User: Which surface of the target does this nanobody cover? The target is the methylated-DNA-(protein)-cysteine S-methyltransferase of Candidatus Koribacter versatilis.

Target sequence: MRYATHVPKTDKNLFKEFLAQIRRIPRGKVATYGDVAYAAGYPGYARQVAWALHGGGGSVPWQRVVGSEGKILLTGEHGFEQRMRLQGEGVSFIGLRVDMKTHHFSFFGKKKPAKKKSAAKKR

Starting nanobody: QVQLQESGGGLVQPGGSLRLSCAASGSILSTYNVGWYRQAPGKQRELVAAIYTDGAANYADSVKGRFTISRDNAKNTVYLQMNSLKPEDTAVYYCTARVPGSKRSYWGQGTQVTVSS

This is the structural model for those sequences.
Amino acid sequence: MRYATHVPKTDKNLFKEFLAQIRRIPRGKVATYGDVAYAAGYPGYARQVAWALHGGGGSVPWQRVVGSEGKILLTGEHGFEQRMRLQGEGVSFIGLRVDMKTHHFSFFGKKKPAKKKSAAKKR
Amino acid sequence: QVQLQESGGGLVQPGGSLRLSCAASGSILSTYNVGWYRQAPGKQRELVAAIYTDGAANYADSVKGRFTISRDNAKNTVYLQMNSLKPEDTAVYYCTARVPGSKRSYWGQGTQVTVSS
Repeated sequence: MRYATHVPKTDKNLFKEFLAQIRRIPRGKVATYGDVAYAAGYPGYARQVAWALHGGGGSVPWQRVVGSEGKILLTGEHGFEQRMRLQGEGVSFIGLRVDMKTHHFSFFGKKKPAKKKSAAKKR
Repeated sequence: QVQLQESGGGLVQPGGSLRLSCAASGSILSTYNVGWYRQAPGKQRELVAAIYTDGAANYADSVKGRFTISRDNAKNTVYLQMNSLKPEDTAVYYCTARVPGSKRSYWGQGTQVTVSS
């Protein structure tokens, strides 16, 4: 059970919330899987964000979701496509990583979201 | 615009090596992201390696540690060094080039690699 008494929703509802946060990432910016999970109110659910993208990510800017420190986690053709799309948005790279100093999107400006104590805080 | 010509394919024994070349004319290849794809009969085309404009490279899991992509800007050429070849590597290999962010890809005609004893 997760530490924050937060009761996980069903996979379908959870994935909808993750995809909704991903839609908020503007062109030319990126966020991590963990950032998306945290913004949705489910800290620690980074893997579930990846699952949501795998299952239904075609309708959202999936290319804007990257691993920790800007790593492209997708391999082969999908990783190649992700980088090509990001470069087309003006995203710069340092080696195989997104330049996170320049392109990291903060869902909350300089403030971090409060941990959910209820389901009332959603985006 | 850019024309791509692959070479270096052929028949090789398992465990052998080949070096594929993708020579470009009509444009400066260093301004392109360049990929090597392969397609075996009856299978979908798959990316095996890519080299980006900044020199970073990425590989399919099936070829990591065995294949190396590199760029020689003076010769306007990208290479694929293929070591420890396996029968599963048998395919037509295609070079492709795309300007970052563009949807238009340019392709070579392909070069056959056959790994068989």

Model: It covers a helical stretch bearing the target's E77, F80, E81, R83, M84 and Q87, plus loop residues G76, G95 and L96, a mix of hydrophobic and polar surface. Numbering is sequential along each chain rather than by an antibody scheme. Every structure and change in binding here is computed, not measured.

User: What happens with the nanobody substitutions Y52D in CDR2 and P100L in CDR3?

Model: This candidate is a far poorer predicted binder than the start. Y52 lies against the target's F80, R83 and L96, and P100 against its Q87; the candidate has no reliable pose. Trading an aromatic ring for a small charged group may be costly, but the substitutions' effects cannot be separated.

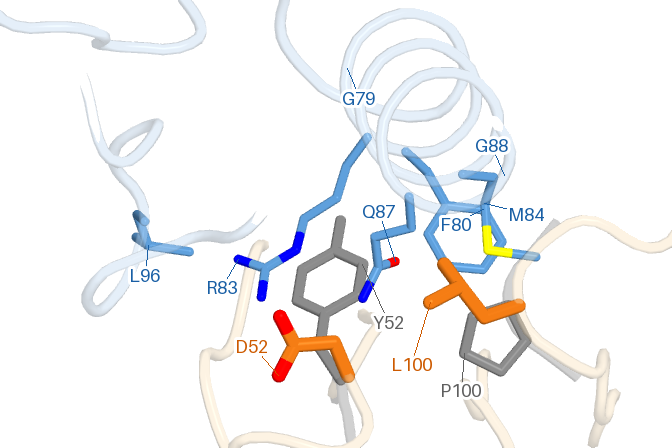
Y52D and P100L overlaid on the earlier pose near target F80, R83, Q87 and L96, with old side chains gray, new ones orange and target residues blue. Throughout, dashed lines are the polar contacts of just the one model drawn; the text follows the consensus of the predictions, so the two can differ.

User: And G101D in CDR3?

Model: Predicted affinity is essentially unchanged, so the start remains the current lead. Glycine only grazes the target's M84 and G88, while aspartate rests against G88 to no evident benefit.

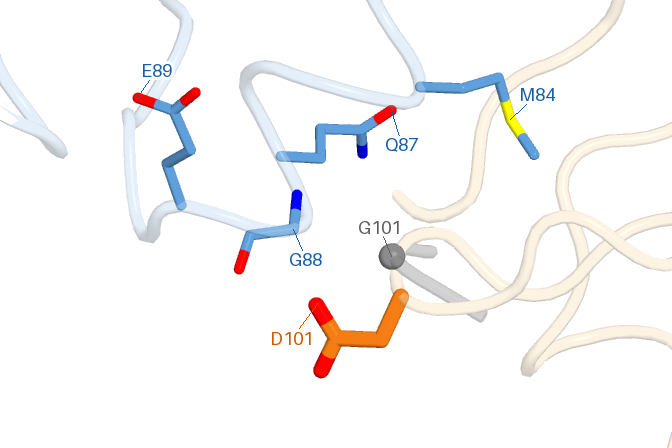
G101D with target M84, Q87 and G88.

User: How does A50R in CDR2 fare?

Model: It is predicted to weaken binding sharply. Alanine's methyl group meets the target's F80, and with arginine the complex is uncertain. A long, charged side chain probably cannot fit beside that ring.

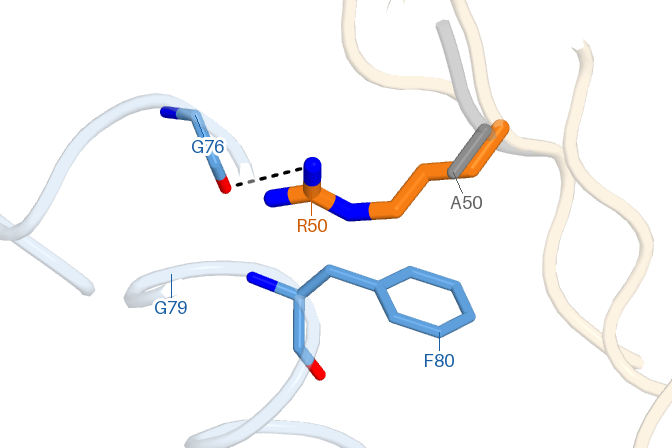
A50R with target G76, G79 and F80.

User: What about A56S in CDR2 with G101P in CDR3?

Model: Predicted affinity is lower. A56 touches the target's G95 and L96, whereas serine keeps only G95. Proline settles against the target's G88, which glycine only brushed. The lost contact or a stiffer CDR3 could be responsible.

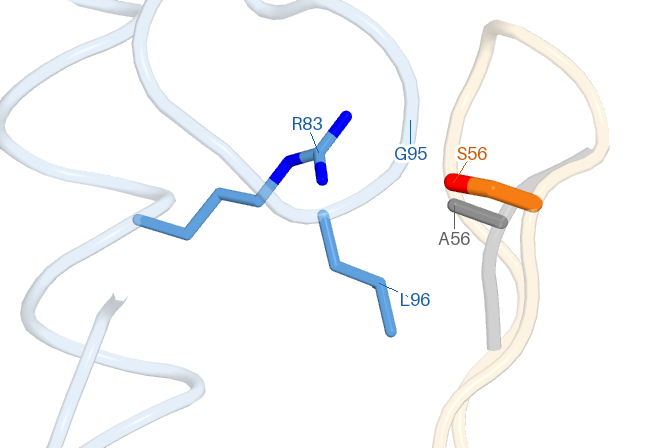
A56S with target R83, G95 and L96.

User: What does A57D in CDR2 do?

Model: It makes a poorer predicted binder. Alanine scarcely reaches the target's L96, and the aspartate candidate cannot be placed with confidence. So faint a contact does little to explain the drop.

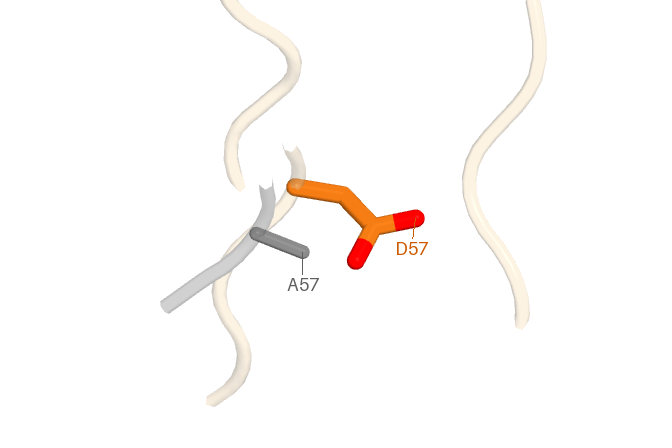
A57D, with no target residue close enough to draw.

User: And R98I in CDR3?

Model: Predicted affinity is much lower. R98 forms a salt bridge with the target's E81 and lies along its M84. Isoleucine lacks both the charge and the reach, which may be why no dependable pose emerges.

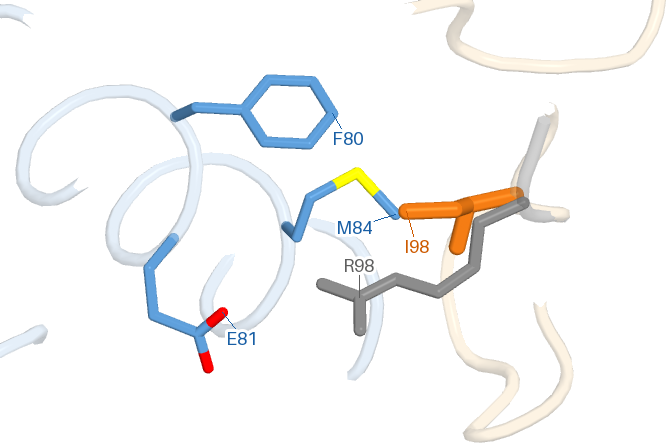
R98I with target F80, E81 and M84.

User: How about Y52V?

Model: It is predicted to weaken binding greatly, and the binding mode becomes unclear. Valine is hydrophobic but probably too small to span the target's F80, R83 and L96 as tyrosine does.

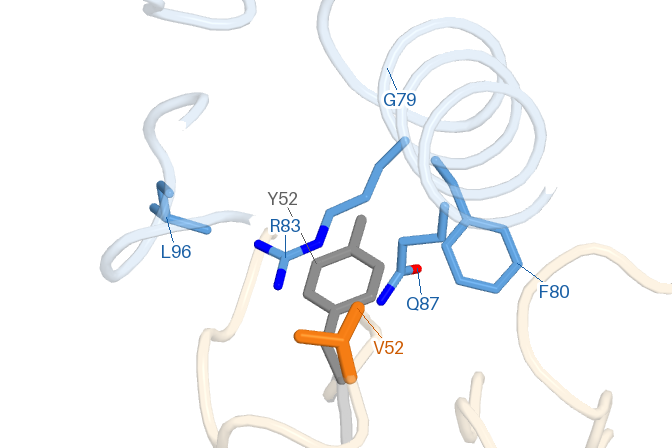
Y52V overlaid on the earlier pose, with target F80, R83 and L96.

User: What of A50M together with R98M?

Model: The pair gives a much poorer predicted binder, without a trustworthy pose. Methionine might crowd the target's F80 at position 50, and at 98 it cannot form the salt bridge to the target's E81. Either could account for the loss.

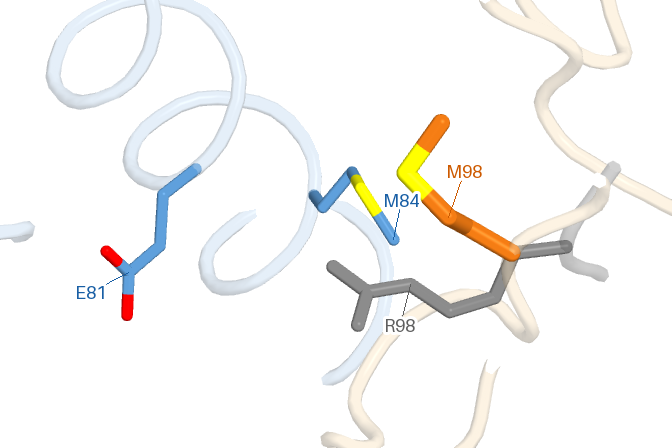
R98M with target E81 and M84.

User: What does N33D in CDR1 do?

Model: Predicted affinity is lower. N33 nestles against the target's F80 and M84 and hydrogen-bonds to its Q87; with aspartate the placement is doubtful. Although similar in shape, aspartate loses the amide's donor group and brings charge beside hydrophobic residues, a plausible penalty.

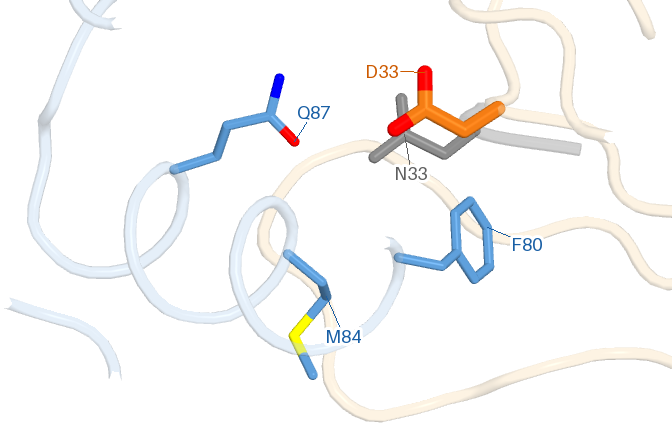
N33D with target F80, M84 and Q87.

User: And D54R in CDR2?

Model: This is a far poorer predicted binder. D54 makes a salt bridge with the target's R83, and the arginine candidate has no settled pose. Reversing the charge presumably turns attraction into repulsion.

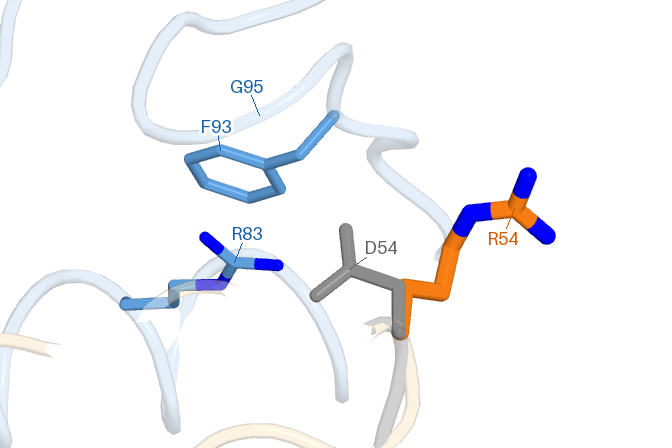
D54R overlaid on the earlier pose, with target R83, F93 and G95.

User: How do N33Y and P100A fare together?

Model: They are predicted to weaken binding, and the pose is unresolved. Both original residues meet the target's Q87. Tyrosine may be too bulky beside its F80 and M84, while alanine gives up proline's rigidity, but neither effect is isolated.

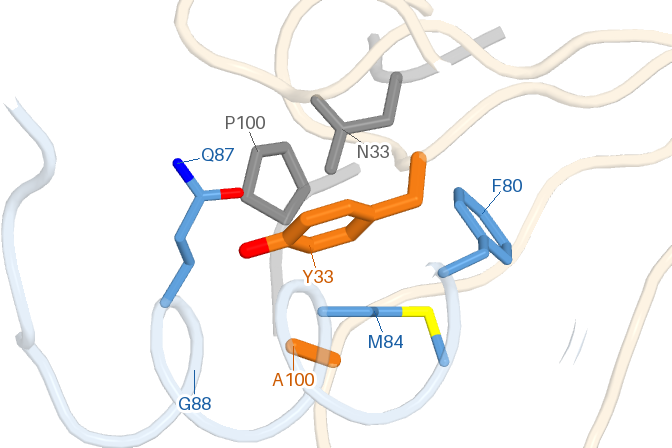
N33Y and P100A with target F80, M84, Q87 and G88.

User: What about N33M with D54E?

Model: Predicted affinity is far lower, with no credible pose. Methionine lacks the amide that bonds to the target's Q87. Glutamate retains the charge that pairs with its R83 but is longer, possibly spoiling the geometry. Which matters more is unknown.

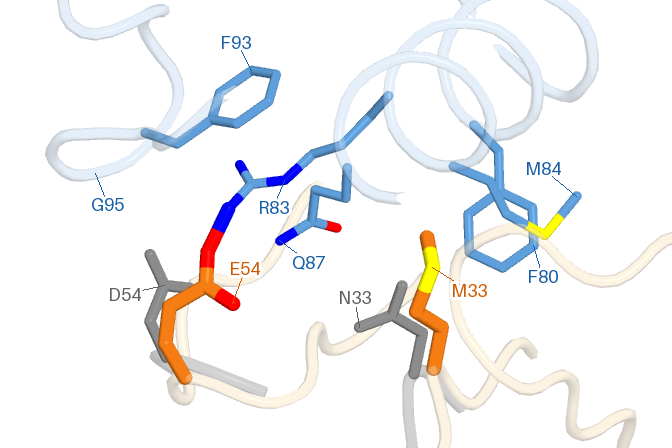
N33M and D54E with target F80, R83, M84 and Q87.

User: And R104P in CDR3?

Model: It is predicted to strengthen binding, and this candidate becomes the current lead. Neither arginine nor proline keeps steady contact with the target, yet the nanobody's T53 gains a hydrogen bond to the target's Q87. Proline may act indirectly by restricting the loop's shape.

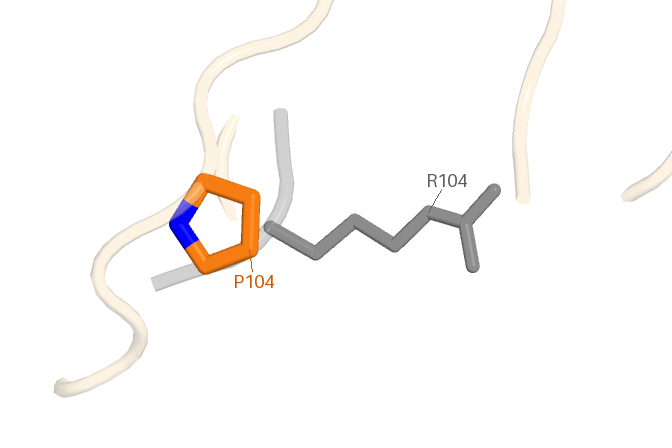
R104P, with no target residue close enough to draw.

User: What do A56S and N58D in CDR2 do on that lead?

Model: They make a better predicted binder, and both are carried forward. In the R104P design, A56 touches the target's G95; serine keeps that contact and adds a hydrogen bond to its R83. Position 58 rests on the target's L96 before and after. The new bond may help, but A56S lacked it in the poorer candidate with G101P, so serine alone cannot take the credit.

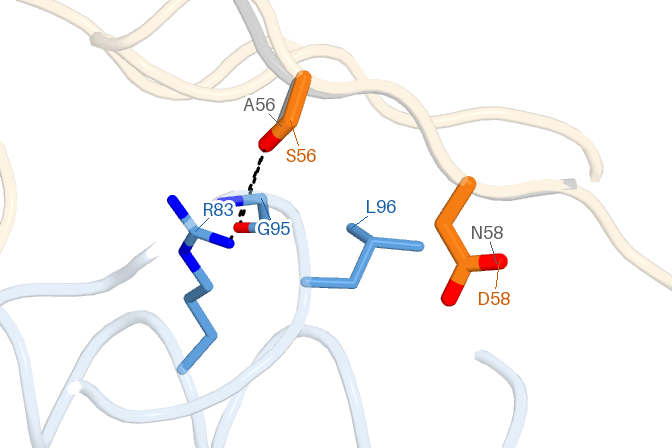
A56S and N58D with target R83, G95 and L96.

User: How does N33T fare?

Model: Predicted affinity is much lower than the current lead's, and the pose is unreliable. Threonine is polar but shorter and branched, so it may be unable to reach the target's Q87 while fitting against F80 and M84.

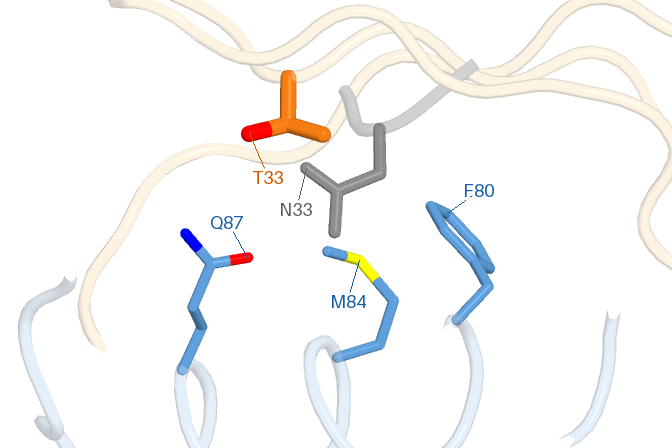
N33T with target F80, M84 and Q87.

User: And Y52F?

Model: It is a much poorer predicted binder. Phenylalanine still lies against the target's F80, R83 and L96, so the contacts do not explain the loss. Only the hydroxyl is missing, which suggests that it matters along with the ring.

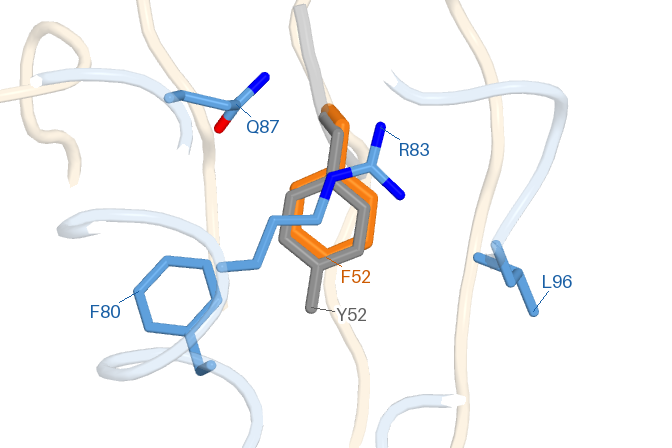
Y52F with target F80, R83, Q87 and L96.

User: What about Y52Q with S56I?

Model: Together they are predicted to weaken binding severely, leaving no convincing pose. Glutamine removes the ring that meets the target's F80, R83 and L96, and isoleucine removes the serine hydroxyl that bonds to R83. Both could contribute.

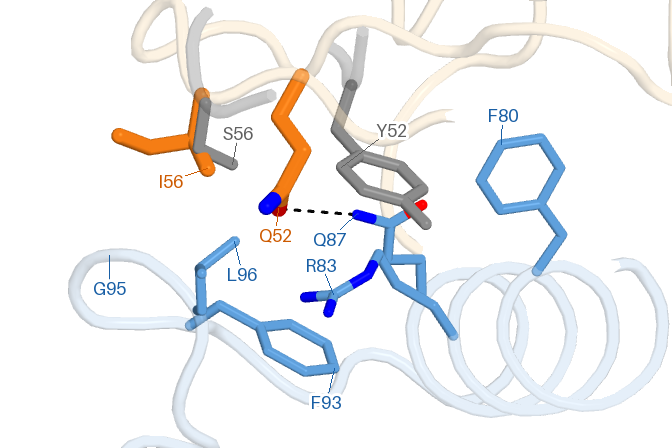
Y52Q and S56I with target F80, R83, G95 and L96.

User: What does A50P do?

Model: Predicted affinity is higher, and the substitution joins the current lead. Proline touches the target's F80 just as alanine does, so no new partner explains the gain. Compact and nonpolar, it may fit snugly where arginine and methionine seem too long.

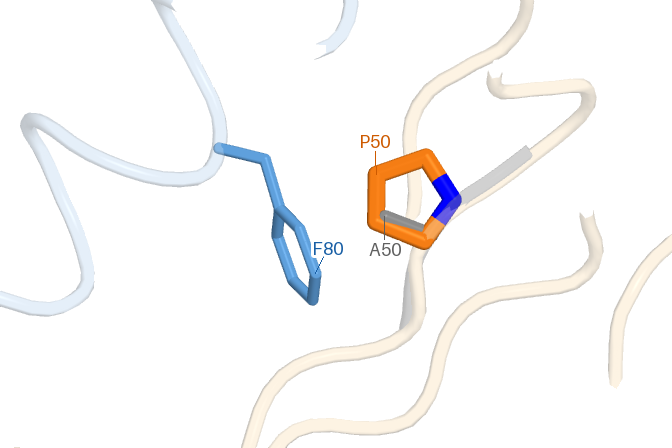
A50P with target F80.

User: Which design is best overall?

Model: The one carrying A50P, A56S, N58D and R104P, a far better predicted binder than the start, with a confidently modelled interface.

Final nanobody: QVQLQESGGGLVQPGGSLRLSCAASGSILSTYNVGWYRQAPGKQRELVAPIYTDGSADYADSVKGRFTISRDNAKNTVYLQMNSLKPEDTAVYYCTARVPGSKPSYWGQGTQVTVSS

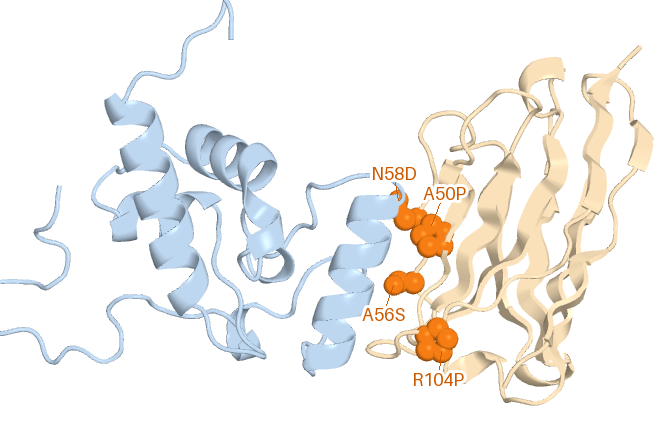
The final complex, with the target pale blue, the nanobody pale orange and side chains that differ from the start as orange spheres.

User: What does this target want from a binder?

Model: The predictions favor a close fit around the target's F80, with polar partners nearby. On the nanobody, that means a compact nonpolar residue at 50, preferably proline; tyrosine at 52, hydroxyl included; and asparagine at 33, reaching the target's Q87. They also favor matched charges, with D54 facing the target's R83 and R98 facing its E81.

Around that core in the final model, the nanobody's T53 and P100 meet the target's Q87, and P100 also touches M84. Framework residues Y37 and L47 cover the target's E77, which forms a salt bridge with the nanobody's R45. S56 and D58 are favored as a pair, as is proline at 104, outside the contact surface.

The predictions argue against long side chains at 50, replacing N33 or Y52 even with close relatives, aspartate at 57, reversing the charge at 54 and removing it at 98.